# Side chains at the interface of a minibinder and HU-beta

The target, the bacterial DNA-binding protein HU-beta: MNKTELINQIADKTSLTKKDSEKAVNAFIETVTESLKSSNDVQLIGFGSFQVKHRAARDGRNPKTGEPLKIAAANVPSFKAGQRLKEAVK

The starting minibinder, 84 residues long: SRSNRIFIELGMKVLDKAPDSPIAKRVKEALKKVDPDNKKIAAYMLAAIFAILEGRALYKAGKKKEADRMYEEALKIIEAALKQ

Binder helix 1 lies along a helical stretch of the target, from Asp20 to Thr31. Binder helix 3 meets target Phe28, Val42 and Leu44, a hydrophobic patch, and both helices reach the region around target Thr14, Ser15 and Leu16.

Every structure and binding effect here is computed rather than measured. Each variant is made from the parent, the best design so far. Residues belong to the binder unless marked as the target's.

## Helices 1 and 3

Problem. How is predicted binding affected by serine 3 to asparagine, valine 14 to leucine and alanine 47 to asparagine?

Solution. Very positively, the prediction says, and this variant becomes the parent. Where alanine hardly reached, Asn47 hydrogen-bonds to the backbone of target Gln43 and Ile45. The longer Leu14 touches target Thr14 as well as Leu16. Asn3 keeps a hydrogen bond to target Glu30 and trades another, to target Thr31, for packing on target Ala27. The three contributions cannot be separated here.

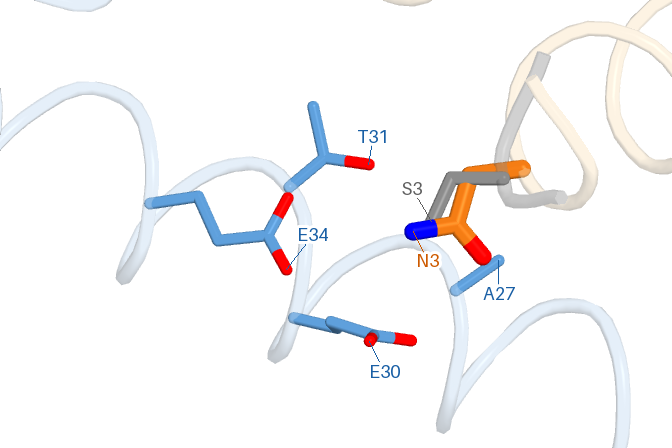
Serine 3 (gray) to asparagine (orange), with target Ala27, Glu30 and Thr31 (blue). The close-ups each come from a single predicted structure, whose polar contacts are dashed; a bond that most other predictions lack is treated as absent in the text.

Problem. What do leucine 46 to histidine, glutamate 54 to aspartate and lysine 60 to arginine do to computed affinity?

Solution. They sharply reduce predicted affinity, so the parent stays. In the parent, Leu46 rests against target Phe28 and Leu44, and Glu54 pairs with target Arg84. Polar histidine may suit the hydrophobic patch poorly, but the variant yields no reliable structure to inspect.

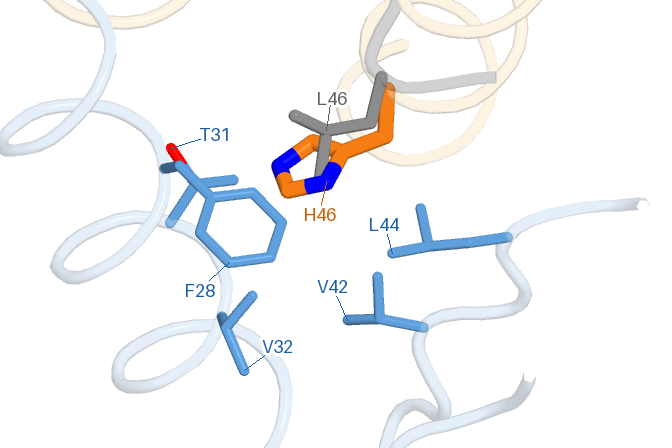
Leucine 46 to histidine, with target Phe28, Val42 and Leu44.

Problem. Which is expected to bind more tightly, the parent or a variant with alanine 43 to asparagine and phenylalanine 50 to leucine?

Solution. The variant is predicted to, and both substitutions carry forward. Asn43 adds a hydrogen bond to the backbone of target Gln43, where alanine made no lasting contact. Leu50 stays on target Leu44 but leaves target Phe47. Either the new bond or the smaller side chain could account for the gain.

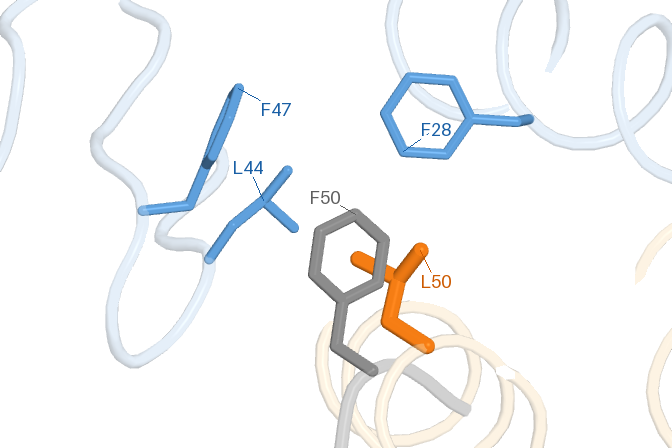
Phenylalanine 50 to leucine, with target Phe28, Leu44 and Phe47.

Problem. Would I regret ordering asparagine 3 to serine with leucine 14 to tryptophan?

Solution. Probably; modelled binding gets much worse, and the parent stays. Ser3 regains its bond to target Thr31 but leaves target Ala27. Trp14 keeps target Leu16 while exchanging target Thr14 for Ala24. Its large ring may fit poorly beside the loop, though serine could share the blame.

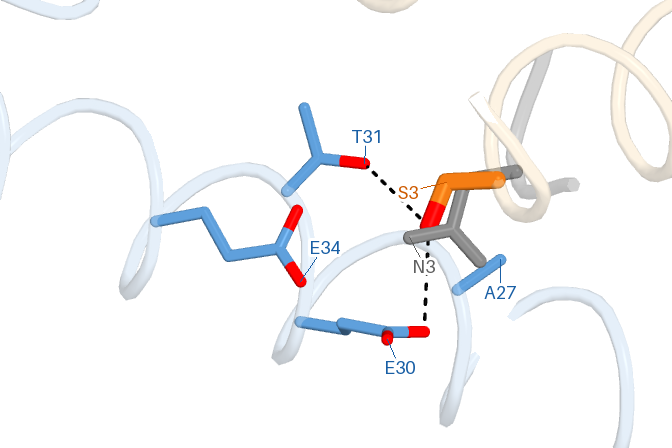
Asparagine 3 to serine, with target Ala27, Glu30 and Thr31.

## Helices 3 and 4

Problem. My budget covers only variants that improve predicted binding. Does arginine 56 to histidine, with alanine 57 to aspartate and glutamate 73 to lysine, qualify?

Solution. It doesn't; predicted binding is about flat, and the parent stays. His56 loses arginine's hydrogen bonds to target Thr14 and Ser15, while Asp57 forms a salt bridge with target Lys13 and Lys73 leans on target Ile45. Gains and losses plausibly cancel.

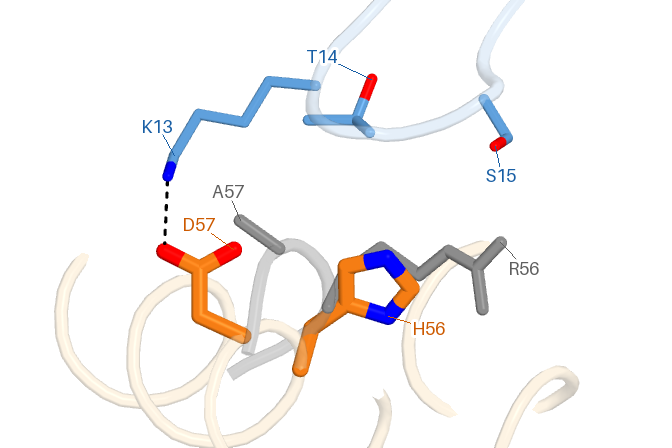
Arginine 56 to histidine and alanine 57 to aspartate, with target Lys13, Thr14 and Ser15.

Problem. After leucine 46 to glutamine and leucine 50 to tyrosine, is the binder expected to attach better?

Solution. No, it is predicted to attach far less well, and neither is kept. Gln46 still touches target Phe28 and Thr31, and Tyr50 shifts from target Leu44 to Phe47. Both bring polar groups onto a largely hydrophobic surface, where shedding water is probably costly.

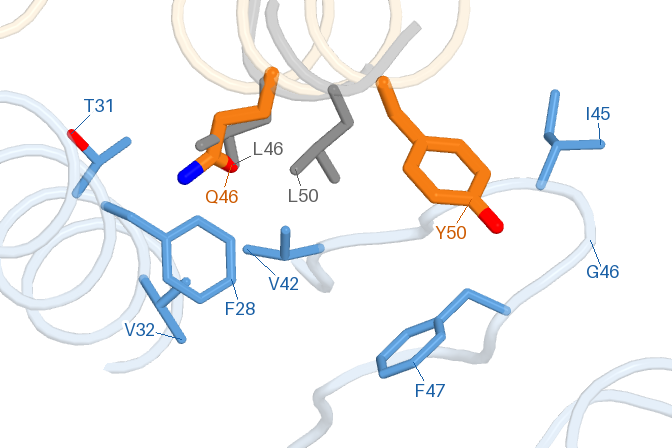
Leucine 46 to glutamine and leucine 50 to tyrosine, with target Phe28, Thr31 and Phe47.

Problem. How is modelled binding affected by asparagine 43 to lysine, lysine 60 to glycine and glutamate 73 to glutamine?

Solution. Negatively, by prediction, so the parent stays. Lys43 loses the bond to the backbone of target Gln43, and Gly60 loses hydrogen bonds to target Asp12 and Ser15. Glycine may also loosen the helix. Position 73 only grazes target Ile45 either way.

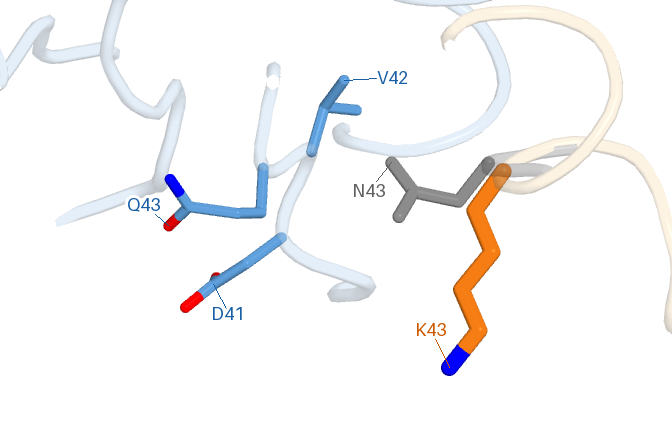
Asparagine 43 to lysine, with target Asp41, Val42 and Gln43.

Problem. What does asparagine 47 to glutamine do to predicted affinity?

Solution. It greatly reduces computed affinity and is dropped. Gln47 keeps the backbone hydrogen bond to target Gln43 but neither bonds to nor packs against target Ile45. One extra methylene apparently puts the amide out of register with the two backbone partners.

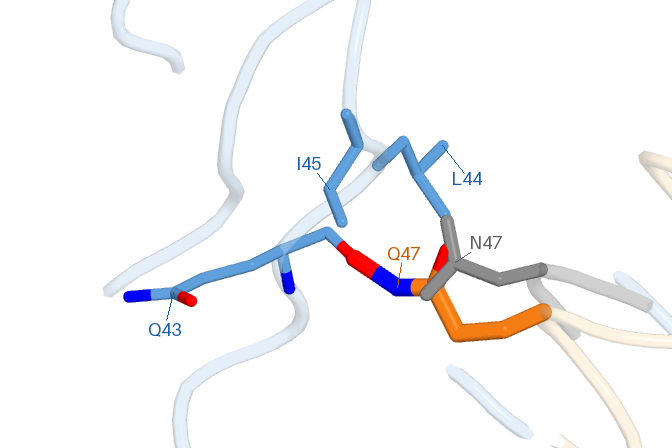
Asparagine 47 to glutamine, with target Gln43, Leu44 and Ile45.

Problem. Which is predicted to bind more tightly, the parent or a variant with leucine 46 to phenylalanine, arginine 56 to glutamate and glutamate 73 to methionine?

Solution. The parent is, by a wide computed margin, and it stays. Phe46 adds target Val32, Val42 and Leu44 to leucine's contacts, which could reflect crowding. Glu56 loses the hydrogen bonds to target Thr14 and Ser15, and Met73 finds no stable partner. Touching more residues need not mean fitting better.

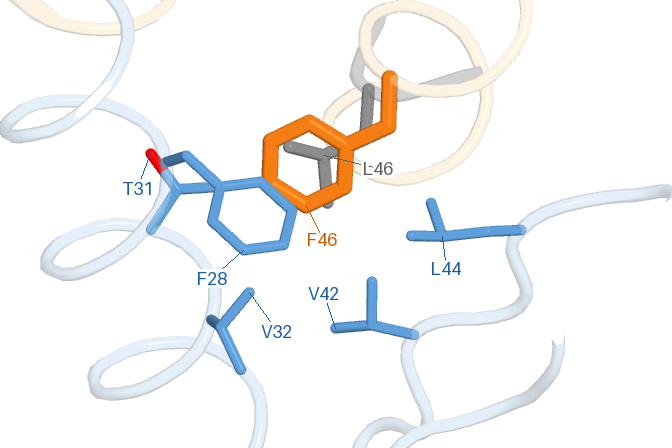
Leucine 46 to phenylalanine, with target Phe28, Val32 and Leu44.

Problem. Would I regret ordering glutamate 73 to histidine?

Solution. Not really; expected binding is essentially unchanged, and the parent stays. His73 settles against target Ile45, which glutamate only brushed, but Ile77 loses its contact with that residue. One contact seems simply to replace another.

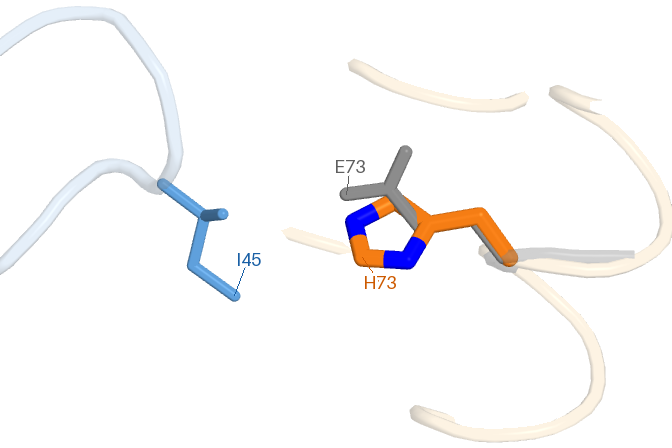
Glutamate 73 to histidine, with target Ile45.

## The face of helix 1

Problem. If I pay only for an expected gain in binding, does leucine 14 to lysine qualify?

Solution. It doesn't; predicted binding falls steeply, and leucine stays. Lys14 still touches target Leu16 and hydrogen-bonds to the backbone of target Thr14 and Ser15, but Arg56 loses its hold on those two. Lysine appears to compete with a neighbor of like charge, while giving up leucine's packing on target Thr14.

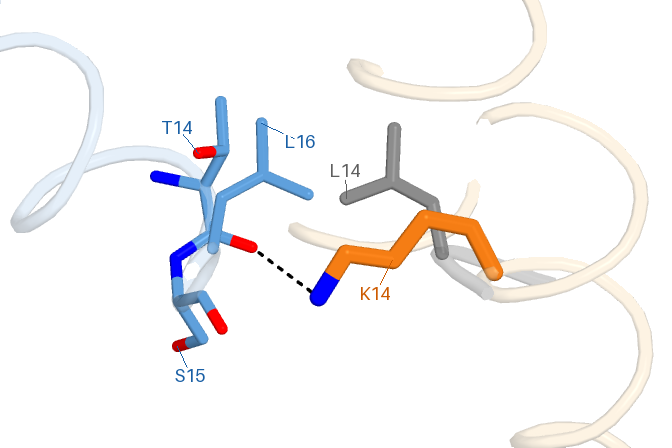
Leucine 14 to lysine, with target Thr14, Ser15 and Leu16.

Problem. After phenylalanine 7 to leucine, is the binder expected to attach better?

Solution. Yes, it is predicted to, and this variant becomes the parent. Leu7 keeps target Ala27 and loses target Phe28, so its own contacts do not explain the gain. A smaller side chain may let the helices settle differently: Leu46 now reaches target Leu44 and Glu54 pairs with target Arg84, although other contacts lapse.

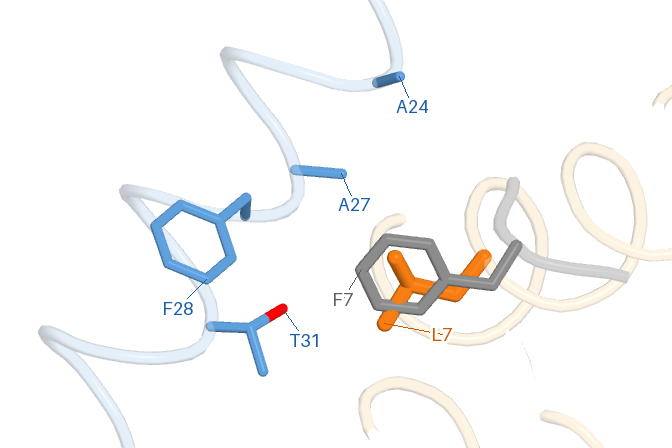
Phenylalanine 7 to leucine, with target Ala27, Phe28 and Thr31.

## The target's strand

Problem. How is computed binding affected by asparagine 43 to serine with asparagine 47 to valine?

Solution. Very negatively in the prediction, and neither is kept. The asparagines' hydrogen bonds to the backbone of target Gln43 and Ile45 all disappear. Serine is probably too short to reach, and valine's side chain cannot form such bonds.

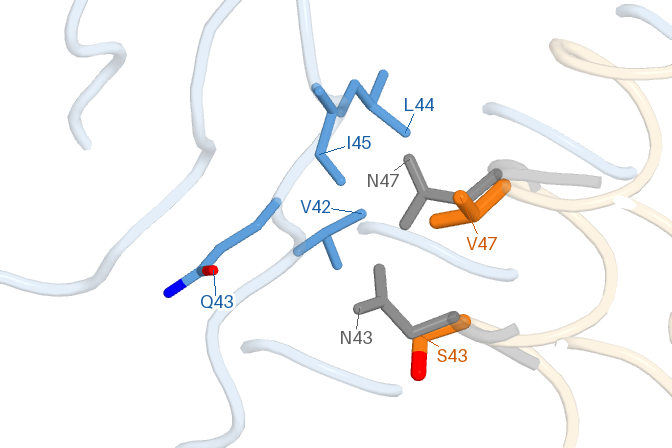
Asparagine 43 to serine and asparagine 47 to valine, with target Val42 through Ile45.

Problem. With Leu7 now in the parent, what does asparagine 47 to glutamine do to modelled affinity?

Solution. It again greatly reduces predicted affinity, so asparagine stays. This time Gln47 holds the backbone of target Ile45 and loses target Gln43. In both parents glutamine manages only half of the bridge, and Asn43 shifts from target Gln43 to Asp41, supporting the inference that length matters.

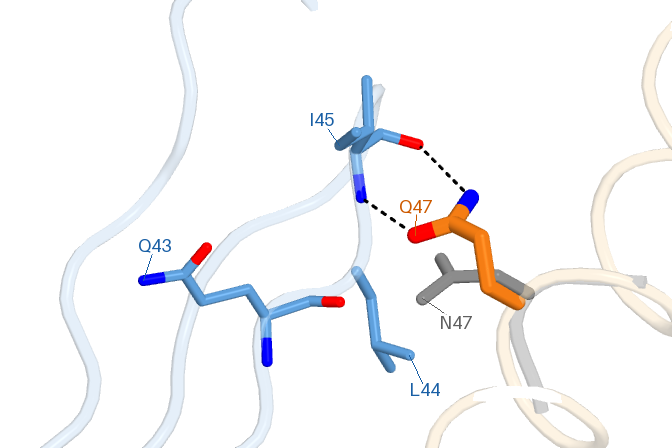
Asparagine 47 to glutamine, with target Gln43, Leu44 and Ile45.

## The polar rim

Problem. Which is expected to bind more tightly, the parent or a variant with arginine 56 to alanine, tyrosine 71 to phenylalanine and isoleucine 78 to valine?

Solution. The parent is predicted to bind far more tightly, and it stays. Ala56 gives up arginine's packing and backbone hydrogen bond at target Thr14. Positions 71 and 78 make no lasting target contact before or after, but they could contribute through the binder's own fold.

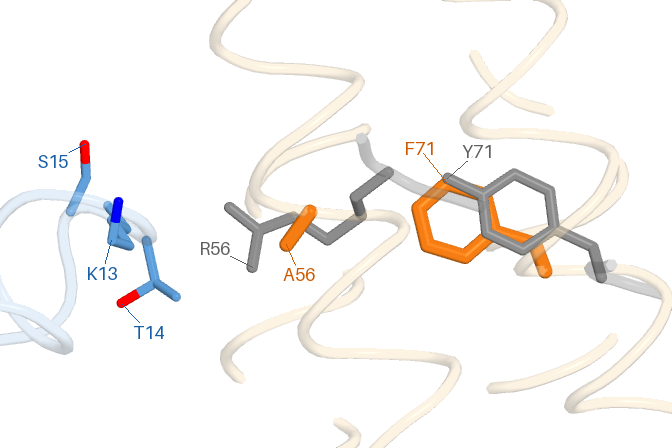
Arginine 56 to alanine and tyrosine 71 to phenylalanine, with target Lys13, Thr14 and Ser15.

Problem. Would I regret ordering arginine 2 to lysine with arginine 56 to serine?

Solution. Probably; computed binding gets worse, and the parent stays. Lys2 keeps the positive charge yet loses the salt bridge to target Glu30, and Ser56 only skims target Thr14, without the hydrogen bond. Arginine's reach may matter at either position.

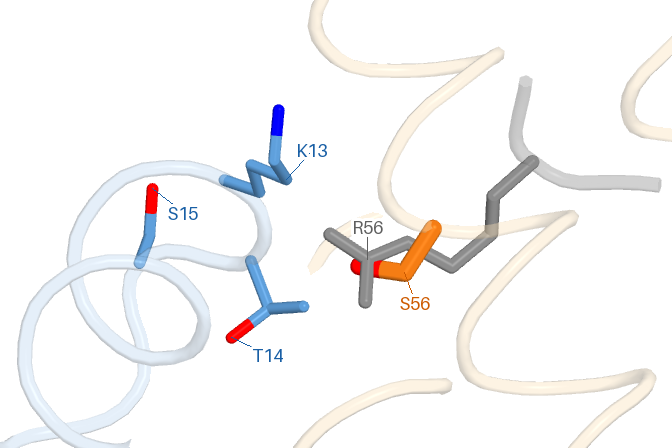
Arginine 56 to serine, with target Lys13, Thr14 and Ser15.

## The whole interface

The best design overall: SRNNRILIELGMKLLDKAPDSPIAKRVKEALKKVDPDNKKIANYMLNAILAILEGRALYKAGKKKEADRMYEEALKIIEAALKQ

It differs from the start at Asn3, Leu7, Leu14, Asn43, Asn47 and Leu50. Its predicted binding is far better, and its interface is modelled with confidence.

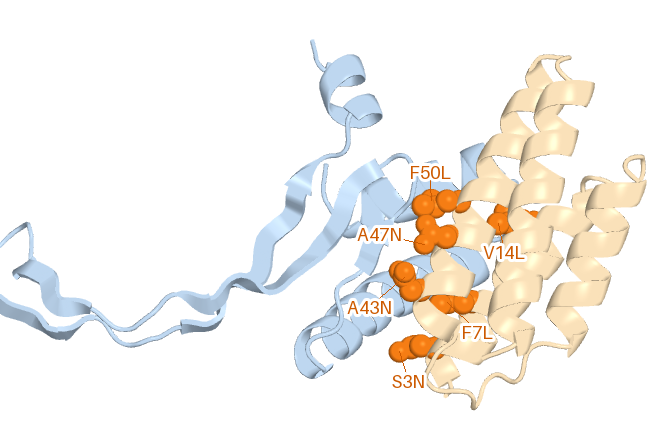
The final complex, target pale blue and binder pale orange, with side chains that differ from the start as orange spheres.

The predictions favor a leucine-rich center bordered by polar side chains of suitable length. Single substitutions give the clearest evidence. Position 47 prefers asparagine, which bridges the backbone of target Gln43 and Ile45, over glutamine. Position 14 prefers leucine over lysine beside target Thr14 and Leu16, and position 7 prefers leucine over phenylalanine against target Ala27.

Combined substitutions suggest, less firmly, keeping Leu46 and Leu50 on the hydrophobic patch, Asn43 on the target's strand, and Arg2 and Asn3 at target Glu30. Arg56 at target Thr14 also looks useful, although histidine is tolerated there alongside Asp57 and Lys73. Position 73 seems to matter little.

The predictions argue against polar groups or larger rings in the hydrophobic center, and most clearly against lengthening or removing the amide at position 47.